Reshaping a helical minibinder against Ring protein 4/5

The starting design is a 78-residue helical minibinder that lays its first two helices against Ring protein 4/5, with a small contribution from its fourth.

Target sequence: MNVNEFSNEFDVLYNNIMSNAAPGLNEYEKSVLLTKAQEEIVKNYFEPAGNKYGKGLDDSPKRQIDFSELIKVGEGVLNTSAPTITFDKRAKVYDLPADLFLVINEAVDTNAGTKQIVPISYSDYTRLMSRPYKEPVKYQAWRIITTSINNISVELIVNSNETITDYKVRYIRRPAPIITTNLSSEYGDVTINGVSTVSECELNPIIHSEILQRAVELAKAAYQGDLQASVELGQRSE

Starting binder sequence: PSWYELERIMIEFLVLYGEKFTEKEFKRLNELLFMPPTEEVIDEMVEIHKNFLKREYGIEIKSKDDLFKQLVKILKEN

The two are predicted to dock like this:
């Protein structure tokens, strides 16, 4: 399905679902919703909330689609200049790749070898710091995910006798946005994920109808006056 | 299960049970997880987990589907 087909079929489905009661959407709005819908479908493939209990989604044709082209390996970049360490003075902060969408796995190396990464929250950290032994054991590293406006970073804490030498992440990159028109010529300084030109869907055509249907569902929710923050952010399956 | 579903369960298992693997097993699993997920890579990870489950739980694994189900069961108990 090309972007013109996405745009036209979006309009057909949206008008049908809304019974022609809602104003149509412009190409920027459709492109935002198509892109968000694509990201939700990719996330559900890799992190299915319902599949935790062995539901049959893993037998669907969509489960047979190989998304391996979205998988990348990247190194964290040691951040030496940011406002440092909100939780622990021993932490090293690593910036994650800008195109990172989902973490698959991670590894940290120190001068004393590879460490098991223990994901912790702020509340976990507070609990750990209430104990007499206030640092990771020598075979572990604590990892806290930190987000800023434009960056995802991790704080890594290892035993005080050791030094982190490398942090690697294997991750799902953000797929190319679906953009139905040239945004820079039609809408000025607007971008979707840093892209302002026509951008075709890079994913397997088998899932294009699901992307389209989900995008129209997001449009319906936005029109019906759901809480603006929850609809506009498209509550990602958390 | 798909290769990704199996790999994902093995990753979650490694995060929670990594200290019970031998140092050699732990290091090798982390290396394999950064390689392209070829059939050979997945099969090696499966073999390491089969040996682990036999050693730590007395469980004998017959297939990749069996491994997936047993790892899910153990993970749900925590």
């Amino acid at each position: 399905m090309n972007v013109n087909e996405f745009s036209n079929e979006f309009d057909v489905l949206y008008n049908n679902i809304m019974s022609n009661a809602a104003p149509g959407l412009n190409e920027y709005e459709k492109s935002v919703l198509l892109t968000k819908a694509q990201e939700e479908i990719v996330k559900n493939y890799f992190e299915p909330a319902g599949n935790k209990y062995g539901k049959g989604l893993d037998d669907s044709p969509k489960r047979q689609i190989d998304f391996s082209e979205l998988i990348k390996v990247g190194e964290g970049v040691l951040n030496t200049s940011a406002p440092t360490i909100t939780f622990d003075k021993r932490a090293k902060v690593y910036d994650l790749p800008a195109d990172l969408f989902l973490v698959i796995n991670e590894a940290v190396d120190t001068n004393a070898g590879t460490k098991q990464i223990v994901p912790i929250s702020y509340s976990d950290y507070t609990r750990l710091m209430s104990r007499p032994y206030k640092e990771p054991v020598k075979y572990q590293a604590w990892r806290i995910i930190t987000t800023s406006i434009n960056n995802i970073s991790v704080e890594l804490i290892v035993n005080s006798n050791e030094t982190i030498t490398d942090y690697k992440v294997r991750y799902i990159r953000r797929p190319a946005p679906i953009i139905t028109t040239n945004l820079s010529s039609e809408y000025g300084d607007v971008t979707i994920n840093g892209v302002s030109t026509v951008s075709e869907c890079e994913l397997n055509p088998i899932i294009h109808s699901e992307i389209l249907q989900r995008a129209v569902e997001l449009a319906k929710a936005a029109y019906q006056g759901d809480l603006q923050a929850s609809v506009e952010l498209g509550q990602r399956s958390e | 299960p798909s290769w990704y579903e199996l790999e994902r369960i093995m990753i979650e298992f490694l995060v929670l049970y990594g200290e019970k693997f031998t140092e050699k097993e732990f290091k090798r699993l982390n290396e394999l997880l950064f390689m392209p997920p070829t059939e050979e890579v997945i099969d090696e990870m499966v073999e390491i987990h089969k040996n682990f489950l036999k050693r730590e739980y007395g469980i004998e694994i017959k297939s990749k589907d069996d491994l997936f189900k047993q790892l899910v069961k153990i993970l749900k108990e925590n």

Along helix 1, the binder's Trp3 rests on the target's Ser68 and Ile71, and its Glu7 forms a salt bridge with the target's Arg170. From helix 2, Phe26 and Phe34 lie against the target's strands. Each round makes substitutions in the working design, the best so far, and is compared with it. All structures and effects come from a prediction model, and none has been confirmed by experiment.

Round 1 makes F26Y, where the binder's phenylalanine lies on the target's Thr114, Lys115 and Gln116. The variant is predicted to bind better and becomes the working design. Tyrosine hydrogen bonds to the target's Gln116 and Thr114 backbone and reaches its Tyr139. The gain probably comes from keeping a ring while adding a hydroxyl among polar partners.

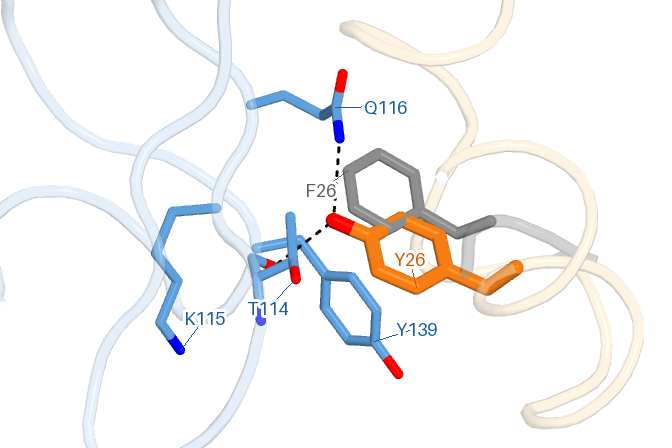
F26Y beside the target's Thr114, Lys115, Gln116 and Tyr139, with the old side chain gray, the new one orange and target residues blue. Here and below, any dashes link polar atoms that lie close in one sampled model; the text goes by what most predictions agree on, which may be fewer bonds.

Round 2 tries P1Y, replacing a proline that has no steady hold on the target. The model expects weaker binding, so proline stays. Both the tyrosine and the binder's Phe68 now touch the target's Leu57, and these added contacts do not explain the loss.

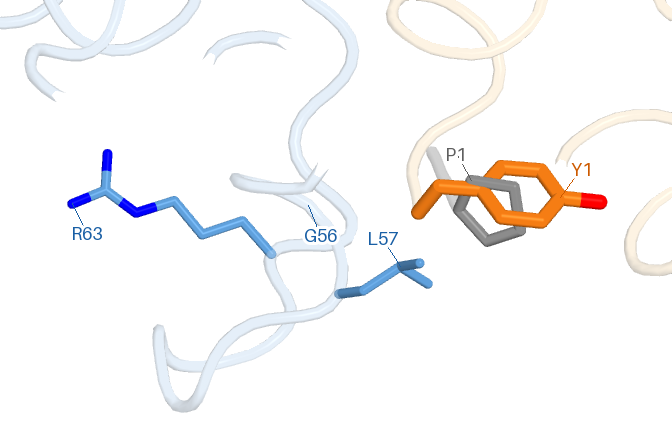
P1Y near the target's Gly56, Leu57 and Arg63.

Round 3 makes Y26V, replacing the tyrosine that bonds to the target's Thr114 and Gln116. This is a much poorer predicted binder and is dropped. Valine makes no lasting contact, and the binder's Val15 also loses its hold on the target's Gln116 and Gln140. A short, branched side chain apparently cannot span the gap.

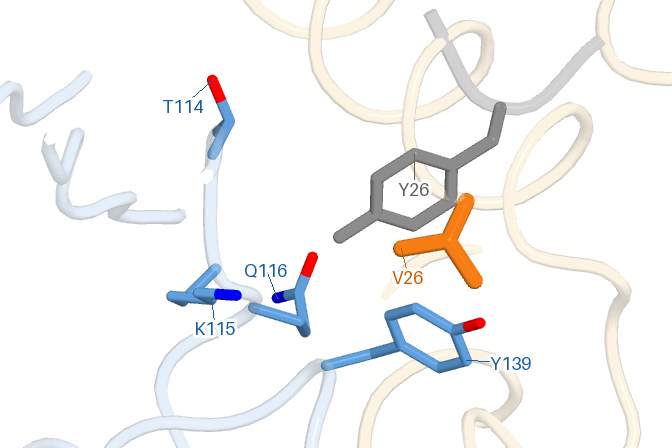
Y26V with the target's Thr114, Lys115, Gln116 and Tyr139.

Round 4 is Y4F, at a ring that sits against the target's Phe46 and Ile104. Predicted binding is essentially unchanged, and the working design stands. Phenylalanine keeps the same partners, suggesting that the hydroxyl adds little on this greasy patch.

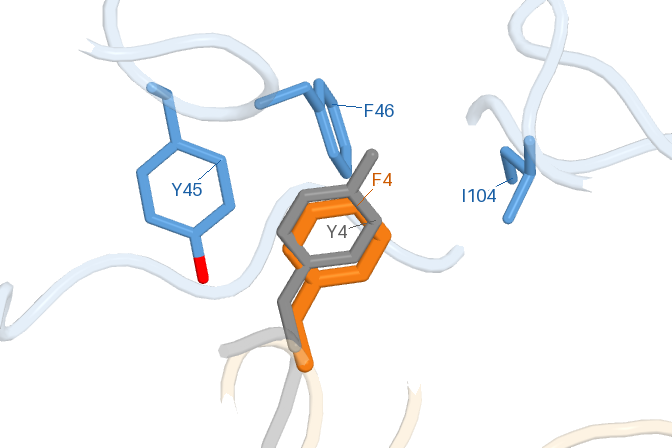
Y4F beside the target's Tyr45, Phe46 and Ile104.

Round 5 pairs E5Q with F34R. The binder's Glu5 only grazes the target's Gly54 and Lys55, while Phe34 nestles among its Val73, Glu106, Ala107, Lys168, Val169 and Arg170. By the model, the variant is far less likely to bind, and it is discarded. No reliable pose emerges. Putting a positive charge beside the target's lysine and arginine is a plausible cause, though the two changes are not separated.

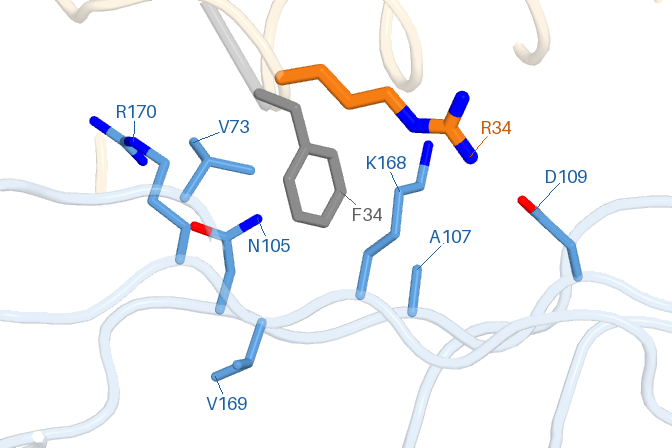
F34R, laid onto the earlier design's pose, with the target's Val73, Ala107, Lys168, Val169 and Arg170.

Round 6 combines I11G and V15Y. The binder's Ile11 leans on the target's Asn105, and Val15 touches its Gln116 and makes a backbone hydrogen bond with Gln140. Predicted binding falls sharply, so neither is kept. The model cannot place the binder with confidence. Glycine may strip away packing and loosen the helix, tyrosine may crowd the site, or both.

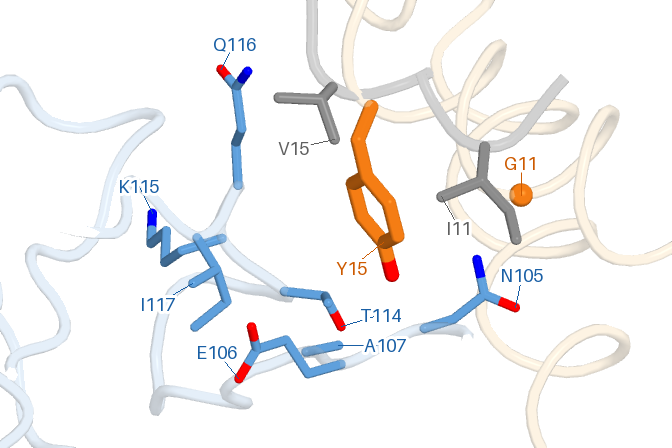
I11G and V15Y near the target's Asn105, Glu106, Lys115 and Gln116.

Round 7 brings R8Q and E19D. The binder's Arg8 brushes the target's Phe46 and Lys52, and Glu19 rests on its Tyr139. The pair is predicted to bind about equally well and is not adopted. Glutamine skims the target's Ile104 and aspartate still meets Tyr139, so little seems gained or lost.

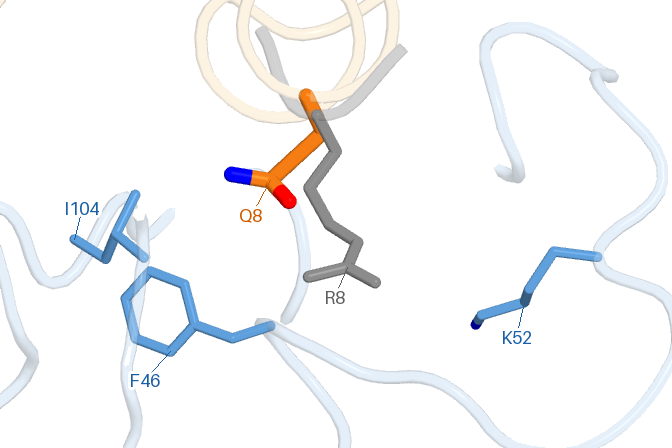
R8Q with the target's Phe46, Lys52 and Ile104.

Round 8 joins E5K, at the glutamate skirting the target's Gly54 and Lys55, to Y26T, at the tyrosine bonded to its Thr114 and Gln116. The variant is predicted to bind far more weakly and is set aside. It finds no dependable pose. Threonine is shaped like the valine of round 3 and may likewise fall short, although the charge reversal could also contribute.

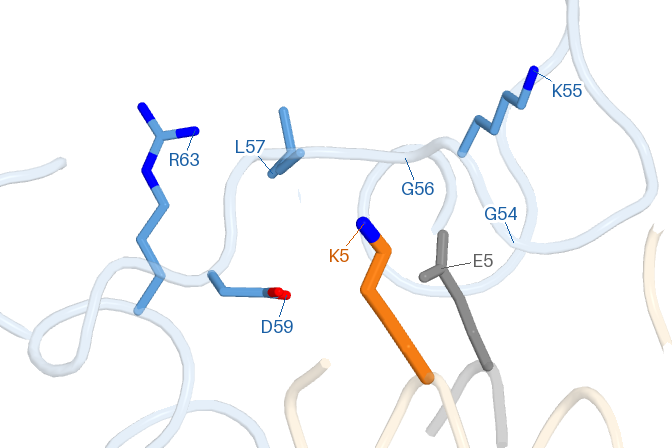
E5K near the target's Gly54, Lys55, Asp59 and Arg63.

Round 9 makes Y4F together with L33N. The binder's Tyr4 lies on the target's Phe46 and Ile104, and Leu33 has a backbone hydrogen bond with its Arg170. The result is a better predicted binder, and both substitutions enter the working design. Phe4 keeps the same contacts, while Asn33 makes its backbone bond with the target's Asn105 instead. Since Y4F alone was neutral, L33N probably supplies the gain, perhaps by settling helix 2 against this polar spot.

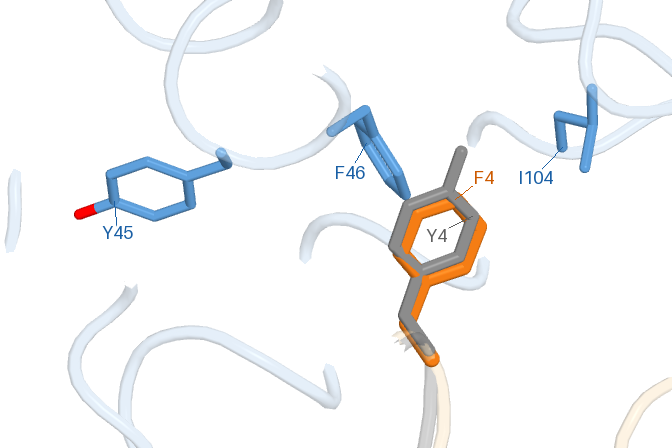
Y4F against the target's Tyr45, Phe46 and Ile104.

Round 10 tests E19D, at the glutamate on the target's Tyr139, with F34V, at the ring beside its Val73 and Ala107. The model rates binding as far less likely, and the pair is rejected. No convincing complex forms. E19D was tolerated alongside R8Q, so suspicion falls on valine being too small for the space the ring filled.

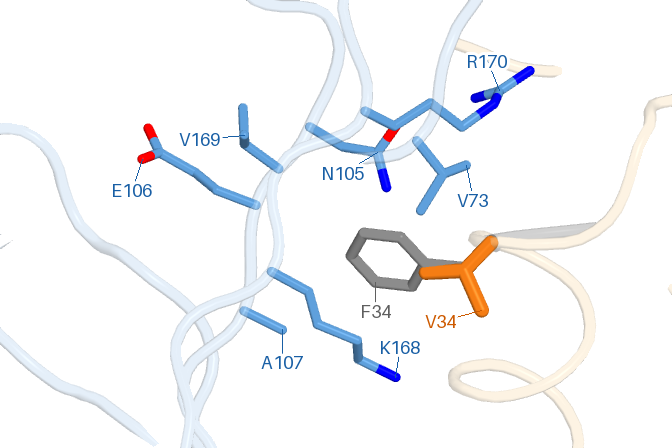
F34V, laid onto the earlier design's pose, among the target's Val73, Glu106, Ala107, Val169 and Arg170.

Round 11 is S2N, at a serine in faint contact with the target's Asp59 and Gln64. The prediction hardly moves, and serine remains. Asparagine merely brushes the target's Tyr45, consistent with a position on the rim of the interface.

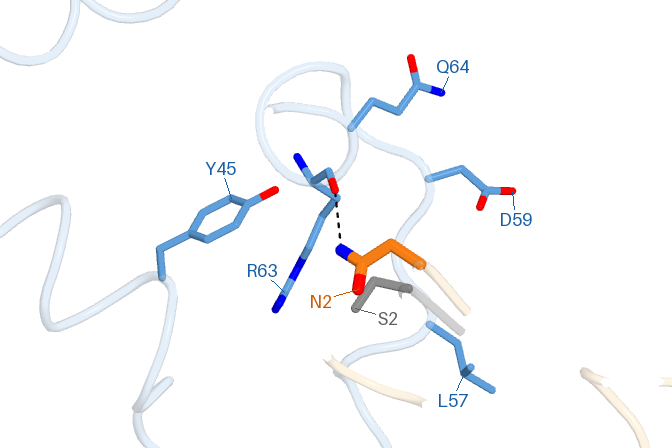
S2N near the target's Tyr45, Asp59 and Gln64.

Round 12 couples V15A and N33D. The binder's Val15 engages the target's Gln116 and Gln140, and Asn33 has its backbone bond with Asn105. This variant is predicted to bind worse and goes no further. Aspartate retains the bond, but alanine scarcely reaches either glutamine. Lost packing is a likely reason, though the new charge may matter too.

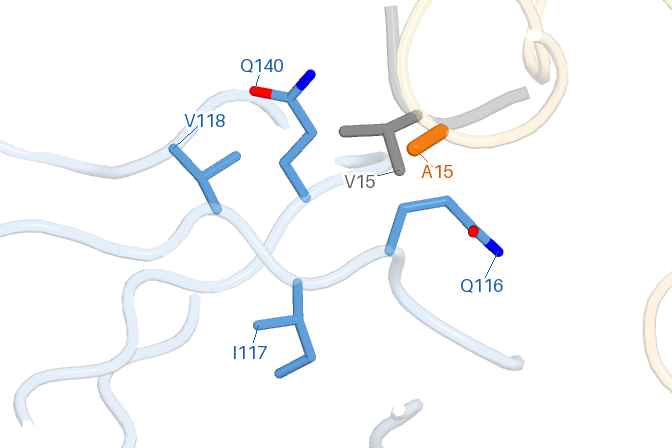
V15A beside the target's Gln116, Ile117, Val118 and Gln140.

Round 13 introduces L14F and N30T. The binder's Leu14 presses on the target's Gln116, while Asn30 hydrogen bonds to that glutamine and touches the target's Thr114. The pair is predicted to bind more tightly, and both are carried forward. The new residues keep the same partners, so the contacts alone do not explain the gain. A closer fit around Gln116 is possible, but neither change can be credited separately.

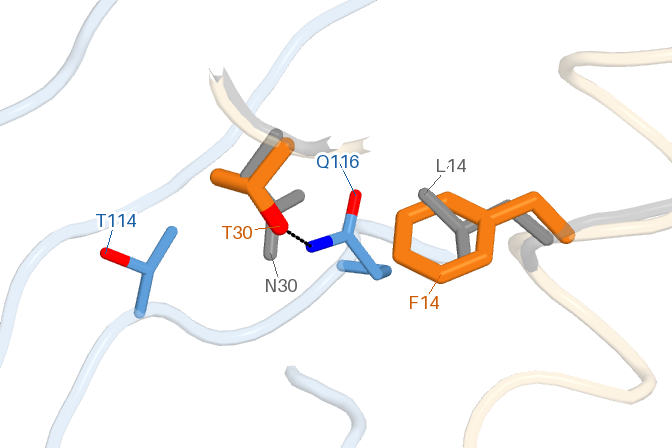
L14F and N30T around the target's Thr114 and Gln116.

Round 14 makes P1R, at the proline with no stable contact, and Y26Q, at the tyrosine spanning the target's Thr114, Gln116 and Tyr139. Much weaker binding is predicted, and the working design holds. The binder's placement becomes uncertain. Glutamine can hydrogen bond but lacks a ring, which fits the other losses at position 26, although P1R may share the blame.

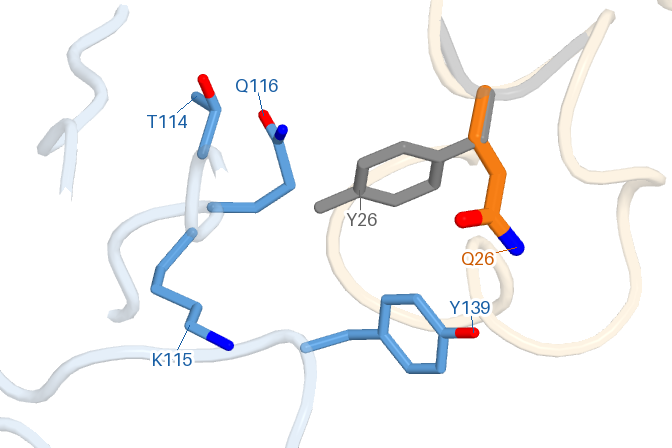
Y26Q, laid onto the earlier design's pose, with the target's Thr114, Lys115, Gln116 and Tyr139.

Round 15 tries E31K, at a glutamate with no regular target partner. It makes no real difference to predicted binding and is left out. Lysine finds no partner either, presumably why reversing the charge matters so little.

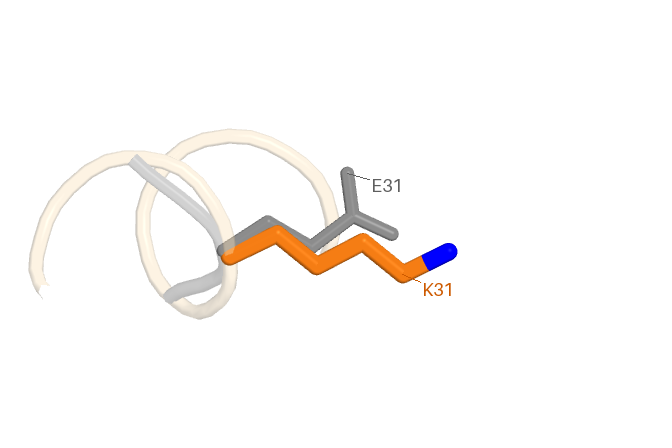
E31K, with no target residue close enough to be drawn.

Round 16 makes F34Y, at the ring enclosed by the target's Val73, Ala107, Val169 and their neighbors. The model makes this a far poorer binder, so phenylalanine stays. A single added hydroxyl leaves no trustworthy pose. Together with the arginine and valine variants, this suggests a snug site that needs filling and has no place for a polar tip.

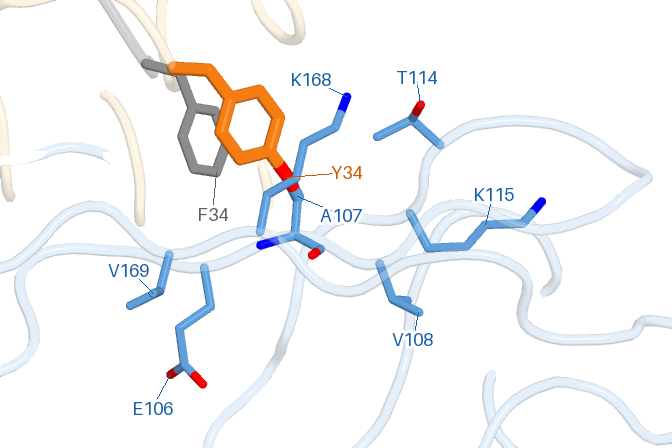
F34Y among the target's Glu106, Ala107, Val108, Lys168 and Val169.

Round 17 pairs E12V with F14V. By now the binder's Glu12 forms a salt bridge with the target's Lys52 and a hydrogen bond with its Tyr53, while Phe14 lies on its Gln116. The variant is predicted to bind much worse and is not kept. The pose shifts: Val12 has no steady contact, Val14 still touches Gln116, and the binder's Arg8, Ile9 and Thr30 lose interactions. Removing the charge pair, shrinking the ring, or both may let the helices slip.

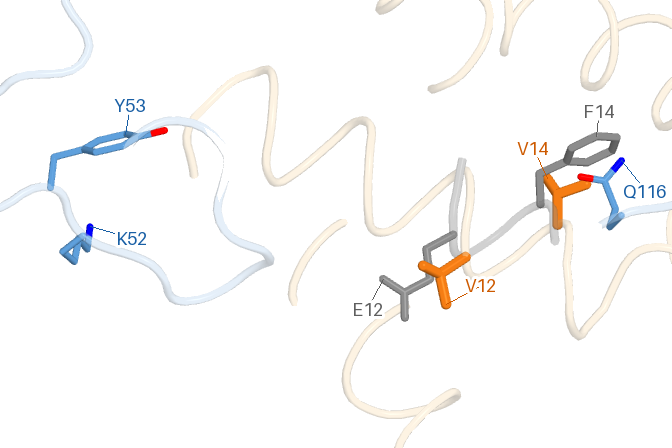
E12V and F14V with the target's Lys52, Tyr53 and Gln116.

The best design overall comes from round 13 and carries Y4F, L14F, F26Y, N30T and L33N. It is predicted to bind far better than the start, with a confidently modelled interface.

Final binder sequence: PSWFELERIMIEFFVLYGEKFTEKEYKRLTELNFMPPTEEVIDEMVEIHKNFLKREYGIEIKSKDDLFKQLVKILKEN

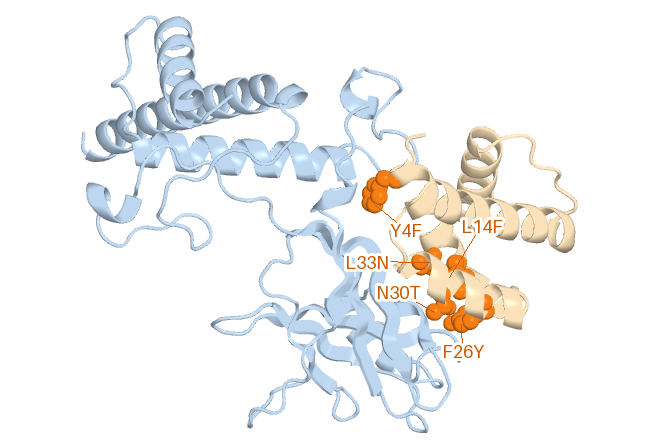
The final complex, with the target pale blue, the binder pale orange and side chains that differ from the start as orange spheres.

For this target, the predictions favor two aromatic anchors on the binder's helix 2: phenylalanine at 34, filling the site by the target's Val73, Ala107 and Val169, and tyrosine at 26, bonding to its Thr114 and Gln116. That glutamine is a hub, also met by the binder's Phe14, Val15 and Thr30. Asparagine appears preferable to leucine at 33, and either phenylalanine or tyrosine serves at 4.

On evidence from paired changes, the predictions also favor keeping medium-sized hydrophobic side chains at binder positions 11 and 15, and glutamate at 12, facing the target's Lys52 and Tyr53. The binder's Trp3, Glu7 and helix 4 contacts with Tyr53 complete the modelled interface but are untested. Positions 2 and 31 tolerate the changes tried. The model argues against tyrosine at position 1, against losing the ring at 26, and against making residue 34 smaller or more polar.